The target is methionyl-tRNA formyltransferase from Youngiibacter: MDWDEAEHDVRKLYDAWIDGWNSKDAGAMAEICDENCTIIGFDGSVMRGRAEVHSTLEGIFSNNPTGRYVKSVRAVGFPADGIAIIDSVVGMVLRGKSDINPSVNAVQSMVAVNREHGWRILHFQNTPAAYHGRPLESEKLTEELRMLIPDAWYFEKN

The starting design is a 77-residue minibinder: MVEFDGFVAVADAEKNEVKVESEKGRVVYIPPSDKPIEFDGYKFRVREVEENGRVVYSLYVETPSGRRFVFDVRPEN

Modelled complex:
């Protein structure tokens, strides 16, 4: 089973995506996208292609006090050679706060493809974890994500 | 707890194992190992990893049709 290297690389791709957001680094985030990527945001917005990802994220980071994600990968699947799917959940600590804001918890799906130059994001969906009519499930998710906040963040108050 | 293809997987950090239960109630207990086991036509293997100072069990699954998954199973305690 030689998928250990692919699993490692794909997890690092997802780490780089989240780290890019947390560092407000639009260039780093765009660089790991496939040129034919589709990125679907929390609000239903859509970015298509690496250039639009770069310019849109630059605008977002320049104009908004974006928060930082904590992440919890749930699964990595390999439906075919050179294709991987990561399922993850995330919570956000808003700028100036110390705790998860449950209203922006999300379920994320990332489709990665292995190209000549390595793994790239082909498709990404950032879906609100609404849990309509199920507040206990929302609270459980928030509690799980709360445990993933780095200790250092409490002292930074970002 | 993780659910996939009718299985339920639960991690126990005290016993250092993942319990996998099939739809028909058959159960296997899988400690971390480099050797996969076969159960109901699936191949399972568990690795112990660390996430933010806590233990996580990566459950590697190969289905009878050859599909491959890694599920991160987090102990509830």
């Amino acid at each position: 089973m030689d998928w250990d290297e692919a699993e490692h690389d794909v997890r690092k791709l997802y780490d780089a995506w989240i780290d890019g957001w947390n560092s407000k680094d639009a260039g780093a985030m765009a660089e790991i996208c496939d040129e034919n990527c589709t990125i679907i945001g929390f609000d239903g917005s859509v970015m298509r292609g690496r250039a639009e990802v770069h310019s849109t994220l630059e605008g977002i980071f320049s104009n908004n006090p974006t928060g930082r994600y904590v992440k919890s990968v749930r699964a990595v699947g390999f439906p075919a050679d050179g294709i991987a799917i990561i399922d993850s959940v995330v919570g956000m600590v808003l700028r100036g706060k110390s705790d998860i804001n449950p209203s922006v918890n999300a379920v994320q799906s990332m489709v990665a493809v292995n190209r000549e130059h390595g793994w790239r994001i082909l498709h990404f969906q950032n879906t609100p974890a609404a849990y309509h009519g199920r507040p206990l499930e929302s609270e459980k998710l928030t509690e799980e994500l709360r445990m993933l906040i780095p200790d250092a963040w409490y002292f930074e108050k970002n | 707890m993780v659910e996939f293809d009718g299985f339920v997987a639960v991690a126990d950090a005290e016993k250092n194992e993942v319990k996998v239960e099939s739809e028909k109630g058959r159960v296997v207990y899988i400690p971390p190992s480099d050797k996969p086991i076969e159960f109901d036509g699936y191949k399972f293997r568990v690795r112990e990893v660390e996430e933010n100072g806590r233990v996580v069990y990566s459950l590697y699954v190969e289905t009878p049709s050859g599909r491959r998954f890694v599920f991160d199973v987090r102990p509830e305690n």

The site combines a target strand, S72 to F78, with P79 just beyond it and the nearby helical residues W3, D4, E7 and R11. Binder residues 68, 70 and 72 pair with that strand through backbone hydrogen bonds, and the binder also reaches target M147 and L148. All structures and binding effects here come from computation, with nothing measured.

What do the replacements S58H, R67L and R68K do together? Binder S58 grazes target R11, R67 has no lasting contact, and R68 lies against target W3 and F78.

Predicted affinity rises, and this variant becomes the working design. H58 rests against target R11, L67 meets P79, and K68 keeps the W3 contact and the backbone bond to F78. The added contact surface may explain the gain, though no replacement can be credited individually.

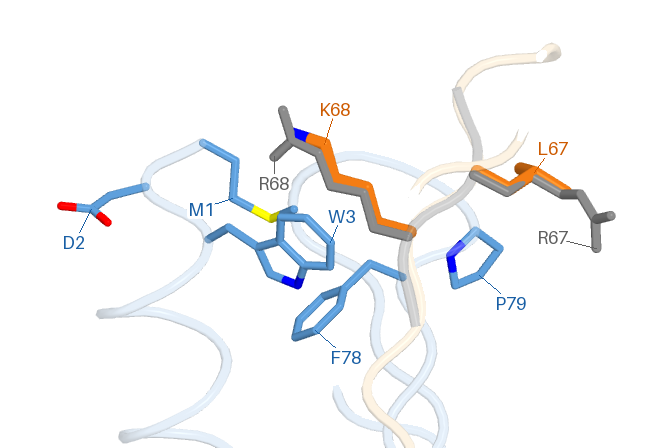
R68K and R67L near target W3, F78 and P79, with old side chains gray, new ones orange and target residues blue. Each close-up shows one of several predicted models, with close polar atoms joined by dashes; the description keeps to bonds found in a majority of the models.

What follows from Y60D, L67G and R74V? Binder Y60 touches target W3 and hydrogen-bonds to E7, L67 touches P79, and binder R74 hydrogen-bonds to target S72 and the V73 backbone.

The variant is a poorer predicted binder. D60 still reaches target W3 but puts a negative charge near D4, while G67 and V74 lose hold of the target. Repulsion and lost contacts could both contribute.

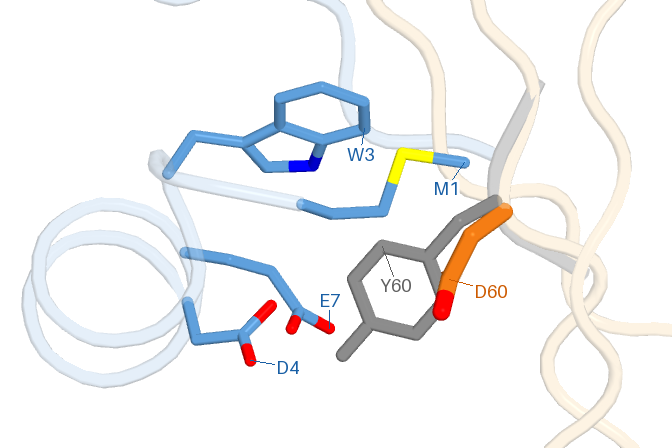
Y60D beside target W3, D4 and E7.

How does R45M fare, given that binder R45 forms a salt bridge with target D4?

Predicted binding is about the same, so R45 stays. M45 makes no lasting contact, which suggests the bridge is worth little. Surface ion pairs often barely repay the cost of displacing water.

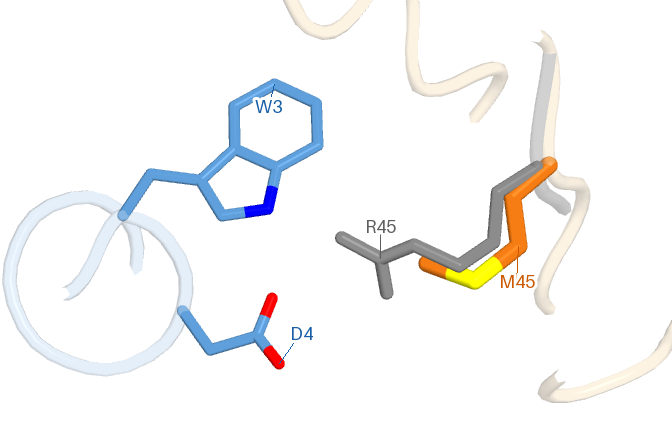
R45M near target W3 and D4.

What about R47Y, V61K and K68N? Binder R47 brushes target D4 and E7, V61 brushes W3, and K68 touches W3 while bonding to the F78 backbone.

This variant is predicted to bind far more weakly. N68 retains those contacts, but Y47 and K61 make none that persist, and the binder shifts. Binder R45 loses its bridge to target D4, H58 leaves R11, and Y60 leaves W3. Lysine in place of a strand-favoring valine may disturb the binder's sheet, although the combination leaves the cause open.

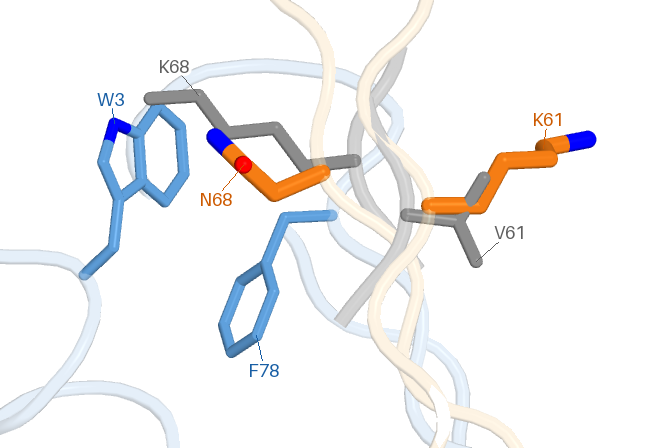
K68N and V61K with target W3 and F78.

Do R54H, Y60F and K68R change the picture? Binder R54 lies against target M147, Y60 and K68 both touch W3, and the Y60 hydroxyl bonds to E7.

Predicted affinity holds level, and none is kept. H54 loses target M147, F60 touches W3 and E7 without the hydrogen bond, and R68 behaves like the lysine. Neither lost interaction seems essential.

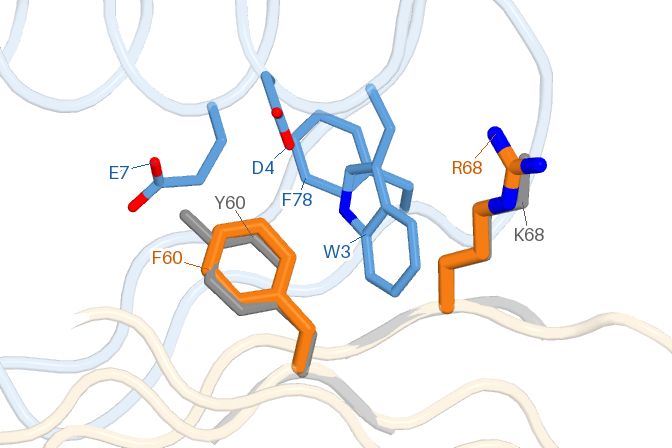
K68R and Y60F among target W3, D4, E7 and F78.

How do Y60I, L67M and K68Q compare? The outgoing binder residues touch target W3 and E7 from position 60, P79 from 67, and W3 and the F78 backbone from 68.

The variant is a comparable predicted binder and is not adopted. M67 and Q68 preserve their predecessors' contacts, I60 has no stable partner, and binder R47 comes near the like-charged target R11. The tyrosine ring apparently contributes little, unless the other changes mask its loss.

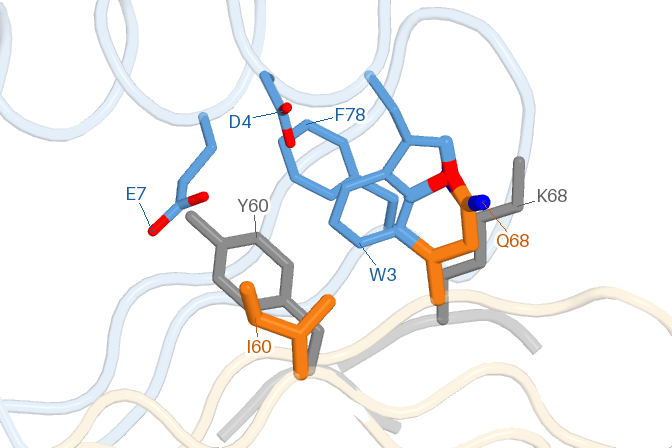
K68Q and Y60I near target W3, D4, E7 and F78.

What does R54H do alone, replacing the binder arginine that rests on target M147?

Predicted binding hardly moves, and R54 remains. The shorter histidine only skims target M147, so this contact seems to bear little load.

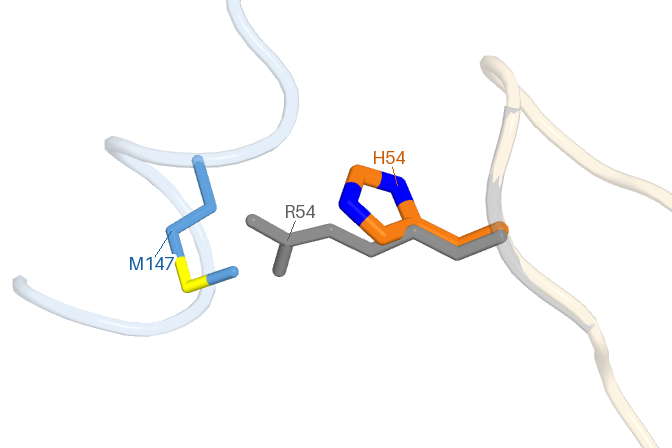
R54H next to target M147.

What is the effect of V70I? Binder V70 touches target W3 and E7 and pairs with the V76 backbone.

Predicted affinity is essentially unchanged, so valine stays. I70 keeps these interactions and adds contact with target V76 and F78. The extra methyl group evidently fits, but the broader contact brings no clear benefit.

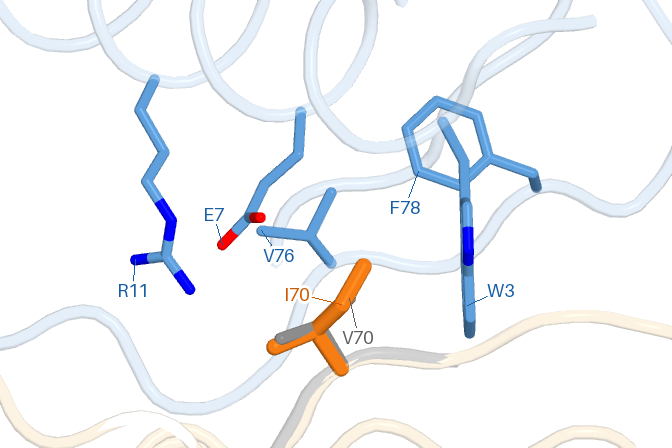
V70I among target W3, E7, R11, V76 and F78.

What happens with H58M, V70Y and F71R? Binder H58 rests against target R11, V70 against W3 and E7, and F71 against A75.

The combination is predicted to impair binding severely. The binder cannot be placed reliably on the target, so no new contacts can be read. Tyrosine may be too bulky at the center of the paired strand, and arginine may suit the nonpolar A75 poorly, but neither is tested alone.

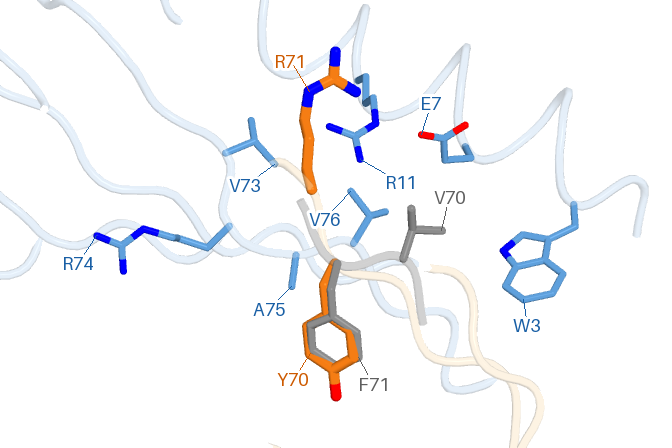
V70Y and F71R, overlaid on the earlier design's pose, with target W3, E7, R11 and V73 to V76.

How does K68Y perform, replacing a binder lysine that touches target W3 and bonds to the F78 backbone?

Predicted binding stays about level, and the lysine is retained. Y68 keeps the backbone bond and lies against both target rings, but binder Y60 and V70 lose contact with W3. One set of contacts may simply be traded for another.

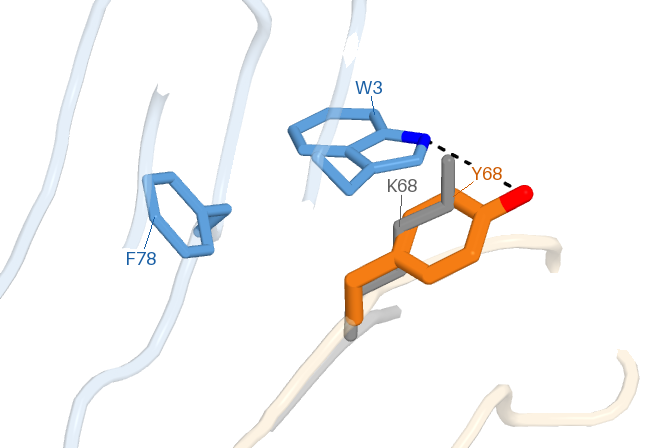
K68Y with target W3 and F78.

What comes of Y60K, at the binder tyrosine that touches target W3 and hydrogen-bonds to E7?

The variant is predicted to bind more tightly and becomes the working design. K60 still lies along target W3, and its amine forms salt bridges with D4 and E7. Charge matching is the likely reason: uncharged phenylalanine and isoleucine appear here in level variants, and aspartate in one with lower predicted affinity.

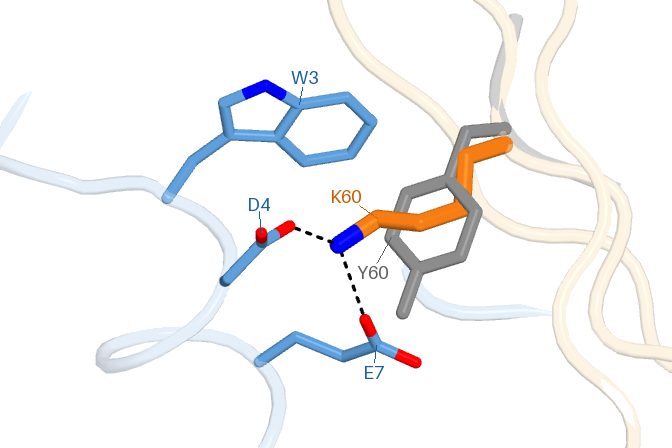
Y60K beside target W3, D4 and E7.

Does E62I matter, when binder E62 has no lasting contact with the target?

Predicted affinity is much the same, so E62 stays. I62 reaches target W3, but further nonpolar contact with this ring seems to add little.

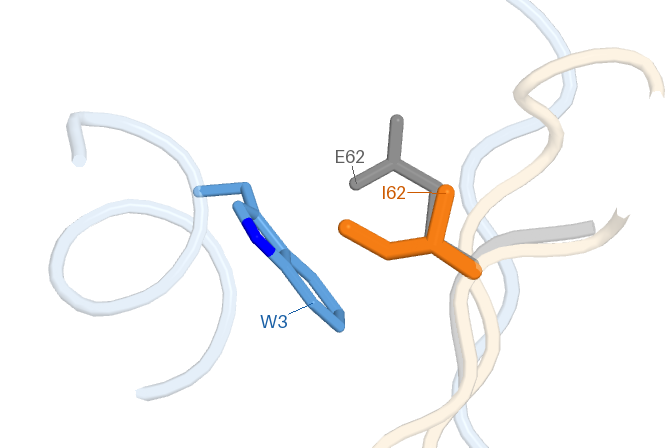
E62I near target W3.

What do V8T, R54H and V70T produce? Binder V8 has no regular target partner, R54 now only grazes M147, and V70 touches W3 and E7.

The variant is neither a better nor a poorer predicted binder and is set aside. T8 and H54 change little at the interface. T70 keeps the backbone pairing and hydrogen-bonds to target E7, but gives up W3, while binder K68 loses side-chain contact with F78. These gains and losses may cancel.

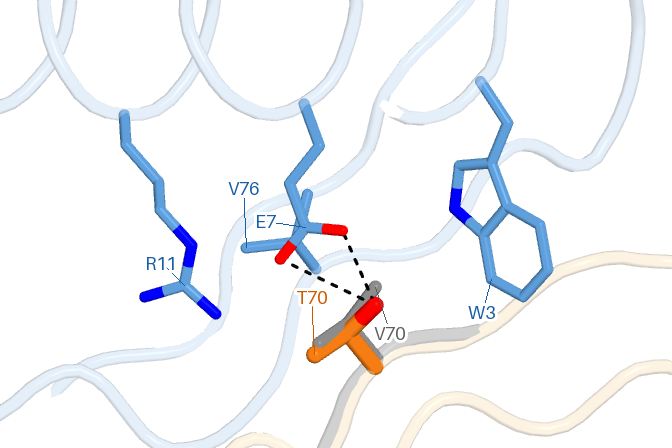
V70T among target W3, E7, R11 and V76.

What does N52E do in the binder loop, where N52 rests against target L148?

Predicted binding shows no real change, and N52 is kept. E52 touches target P150 as well as L148 but forms no salt bridge, so its charge probably has little to offer here.

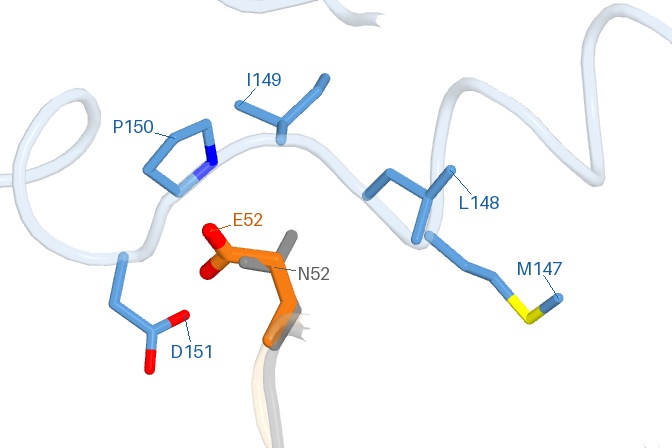
N52E beside target residues M147 to D151.

How do V61A, L67N and R74M play out? Binder V61 skims target W3, L67 touches P79, and binder R74 hydrogen-bonds to target S72 and V73, close to the target's own R74.

Predicted affinity falls. A61 still skims target W3, while N67 and M74 only brush P79 and S72, respectively. Methionine removes the like-charge pairing but also the hydrogen bonds. Both variants lacking binder R74 are poorer predicted binders, which suggests these bonds matter, though both also alter positions such as 67.

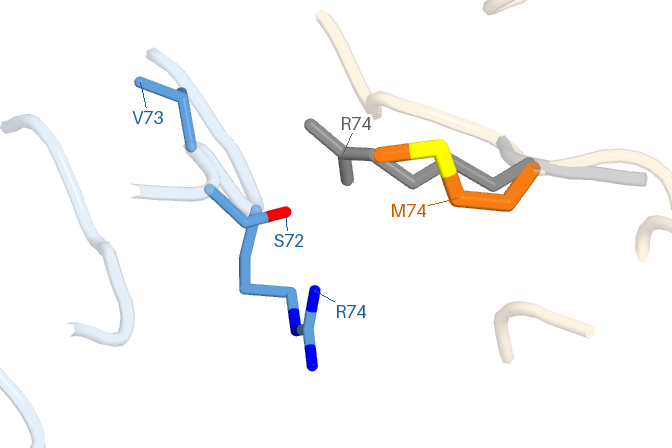
R74M near target S72, V73 and R74.

What results from R54N, F69I and V70T? Binder R54 grazes target M147, F69 lies over G77, and V70 touches W3 and E7.

Together they are predicted to improve binding, and all enter the working design. I69 spans target A75 and G77, T70 hydrogen-bonds to E7, and N54 makes no lasting contact. Binder K68 and D72 lose side-chain contact with target F78 and R74, respectively. V70T also appears in a level variant, so the fit of branched isoleucine over small target residues is a plausible source of the gain, but R54N or a joint effect cannot be excluded.

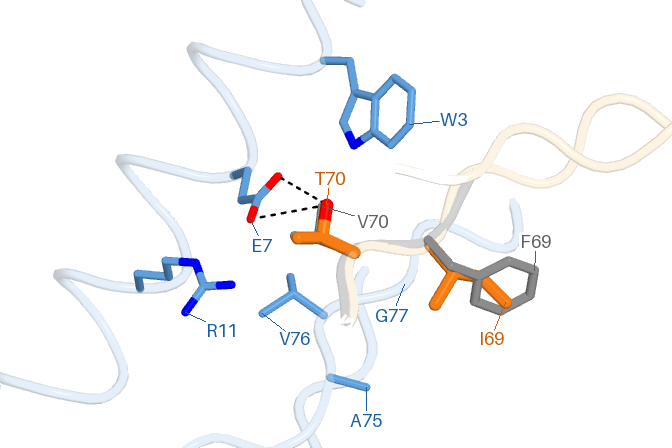
V70T and F69I with target W3, E7, R11 and A75 to G77.

What is the effect of L67A, at the binder leucine that touches target P79?

Predicted affinity is about unchanged, and leucine stays. A67 loses the contact, so target P79 seems a minor anchor. That points to the accompanying replacements as likelier causes of the predicted losses with G67 and N67.

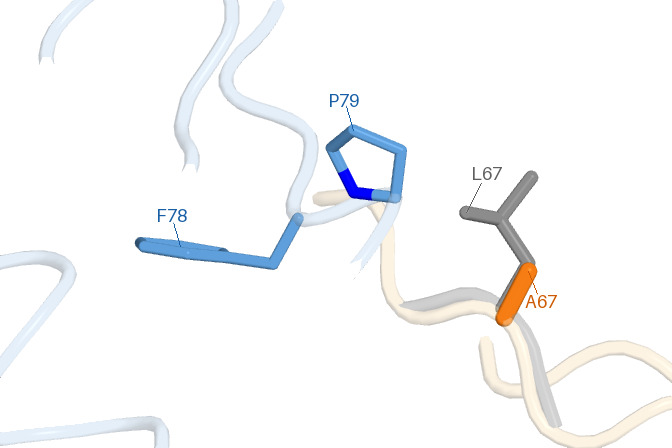
L67A near target F78 and P79.

The best design overall carries R54N, S58H, Y60K, R67L, R68K, F69I and V70T. It is a far better predicted binder than the start, with a confidently modelled interface: MVEFDGFVAVADAEKNEVKVESEKGRVVYIPPSDKPIEFDGYKFRVREVEENGNVVYHLKVETPSGLKITFDVRPEN

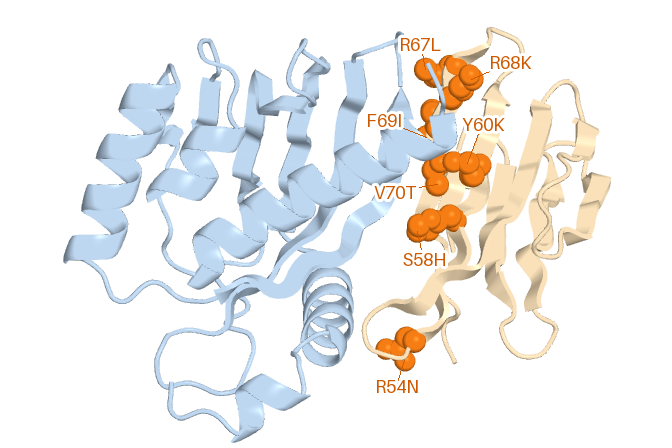
The whole final complex, with the target pale blue, the binder pale orange and side chains that differ from the start as orange spheres.

The predictions favor a binder that pairs its strand with the target's, joining binder residues 68, 70 and 72 to the backbones of target F78, V76 and R74. Along that strand they favor nonpolar I69 and F71 over target G77 and A75, a compact branched residue such as threonine at 70, and D72 opposite target R11. Position 68 accepts varied side chains, probably because its hydrogen bond uses the backbone.

The clearest side-chain preference is lysine at binder position 60, lying along target W3 and bridging D4 and E7. Binder H58 against target R11, and binder R74 bonding to target S72 and V73, also seem worth keeping, though their evidence comes from combined replacements. Positions 45, 52, 54, 62 and 67 appear forgiving, and extra nonpolar contact around target W3 and F78 brings no predicted gain by itself.

The changes to avoid, all seen only in combinations with lower predicted affinity, include an acid at binder position 60, charge at 61 or 71, a bulky ring at 70, and loss of the hydrogen-bonding arginine at 74.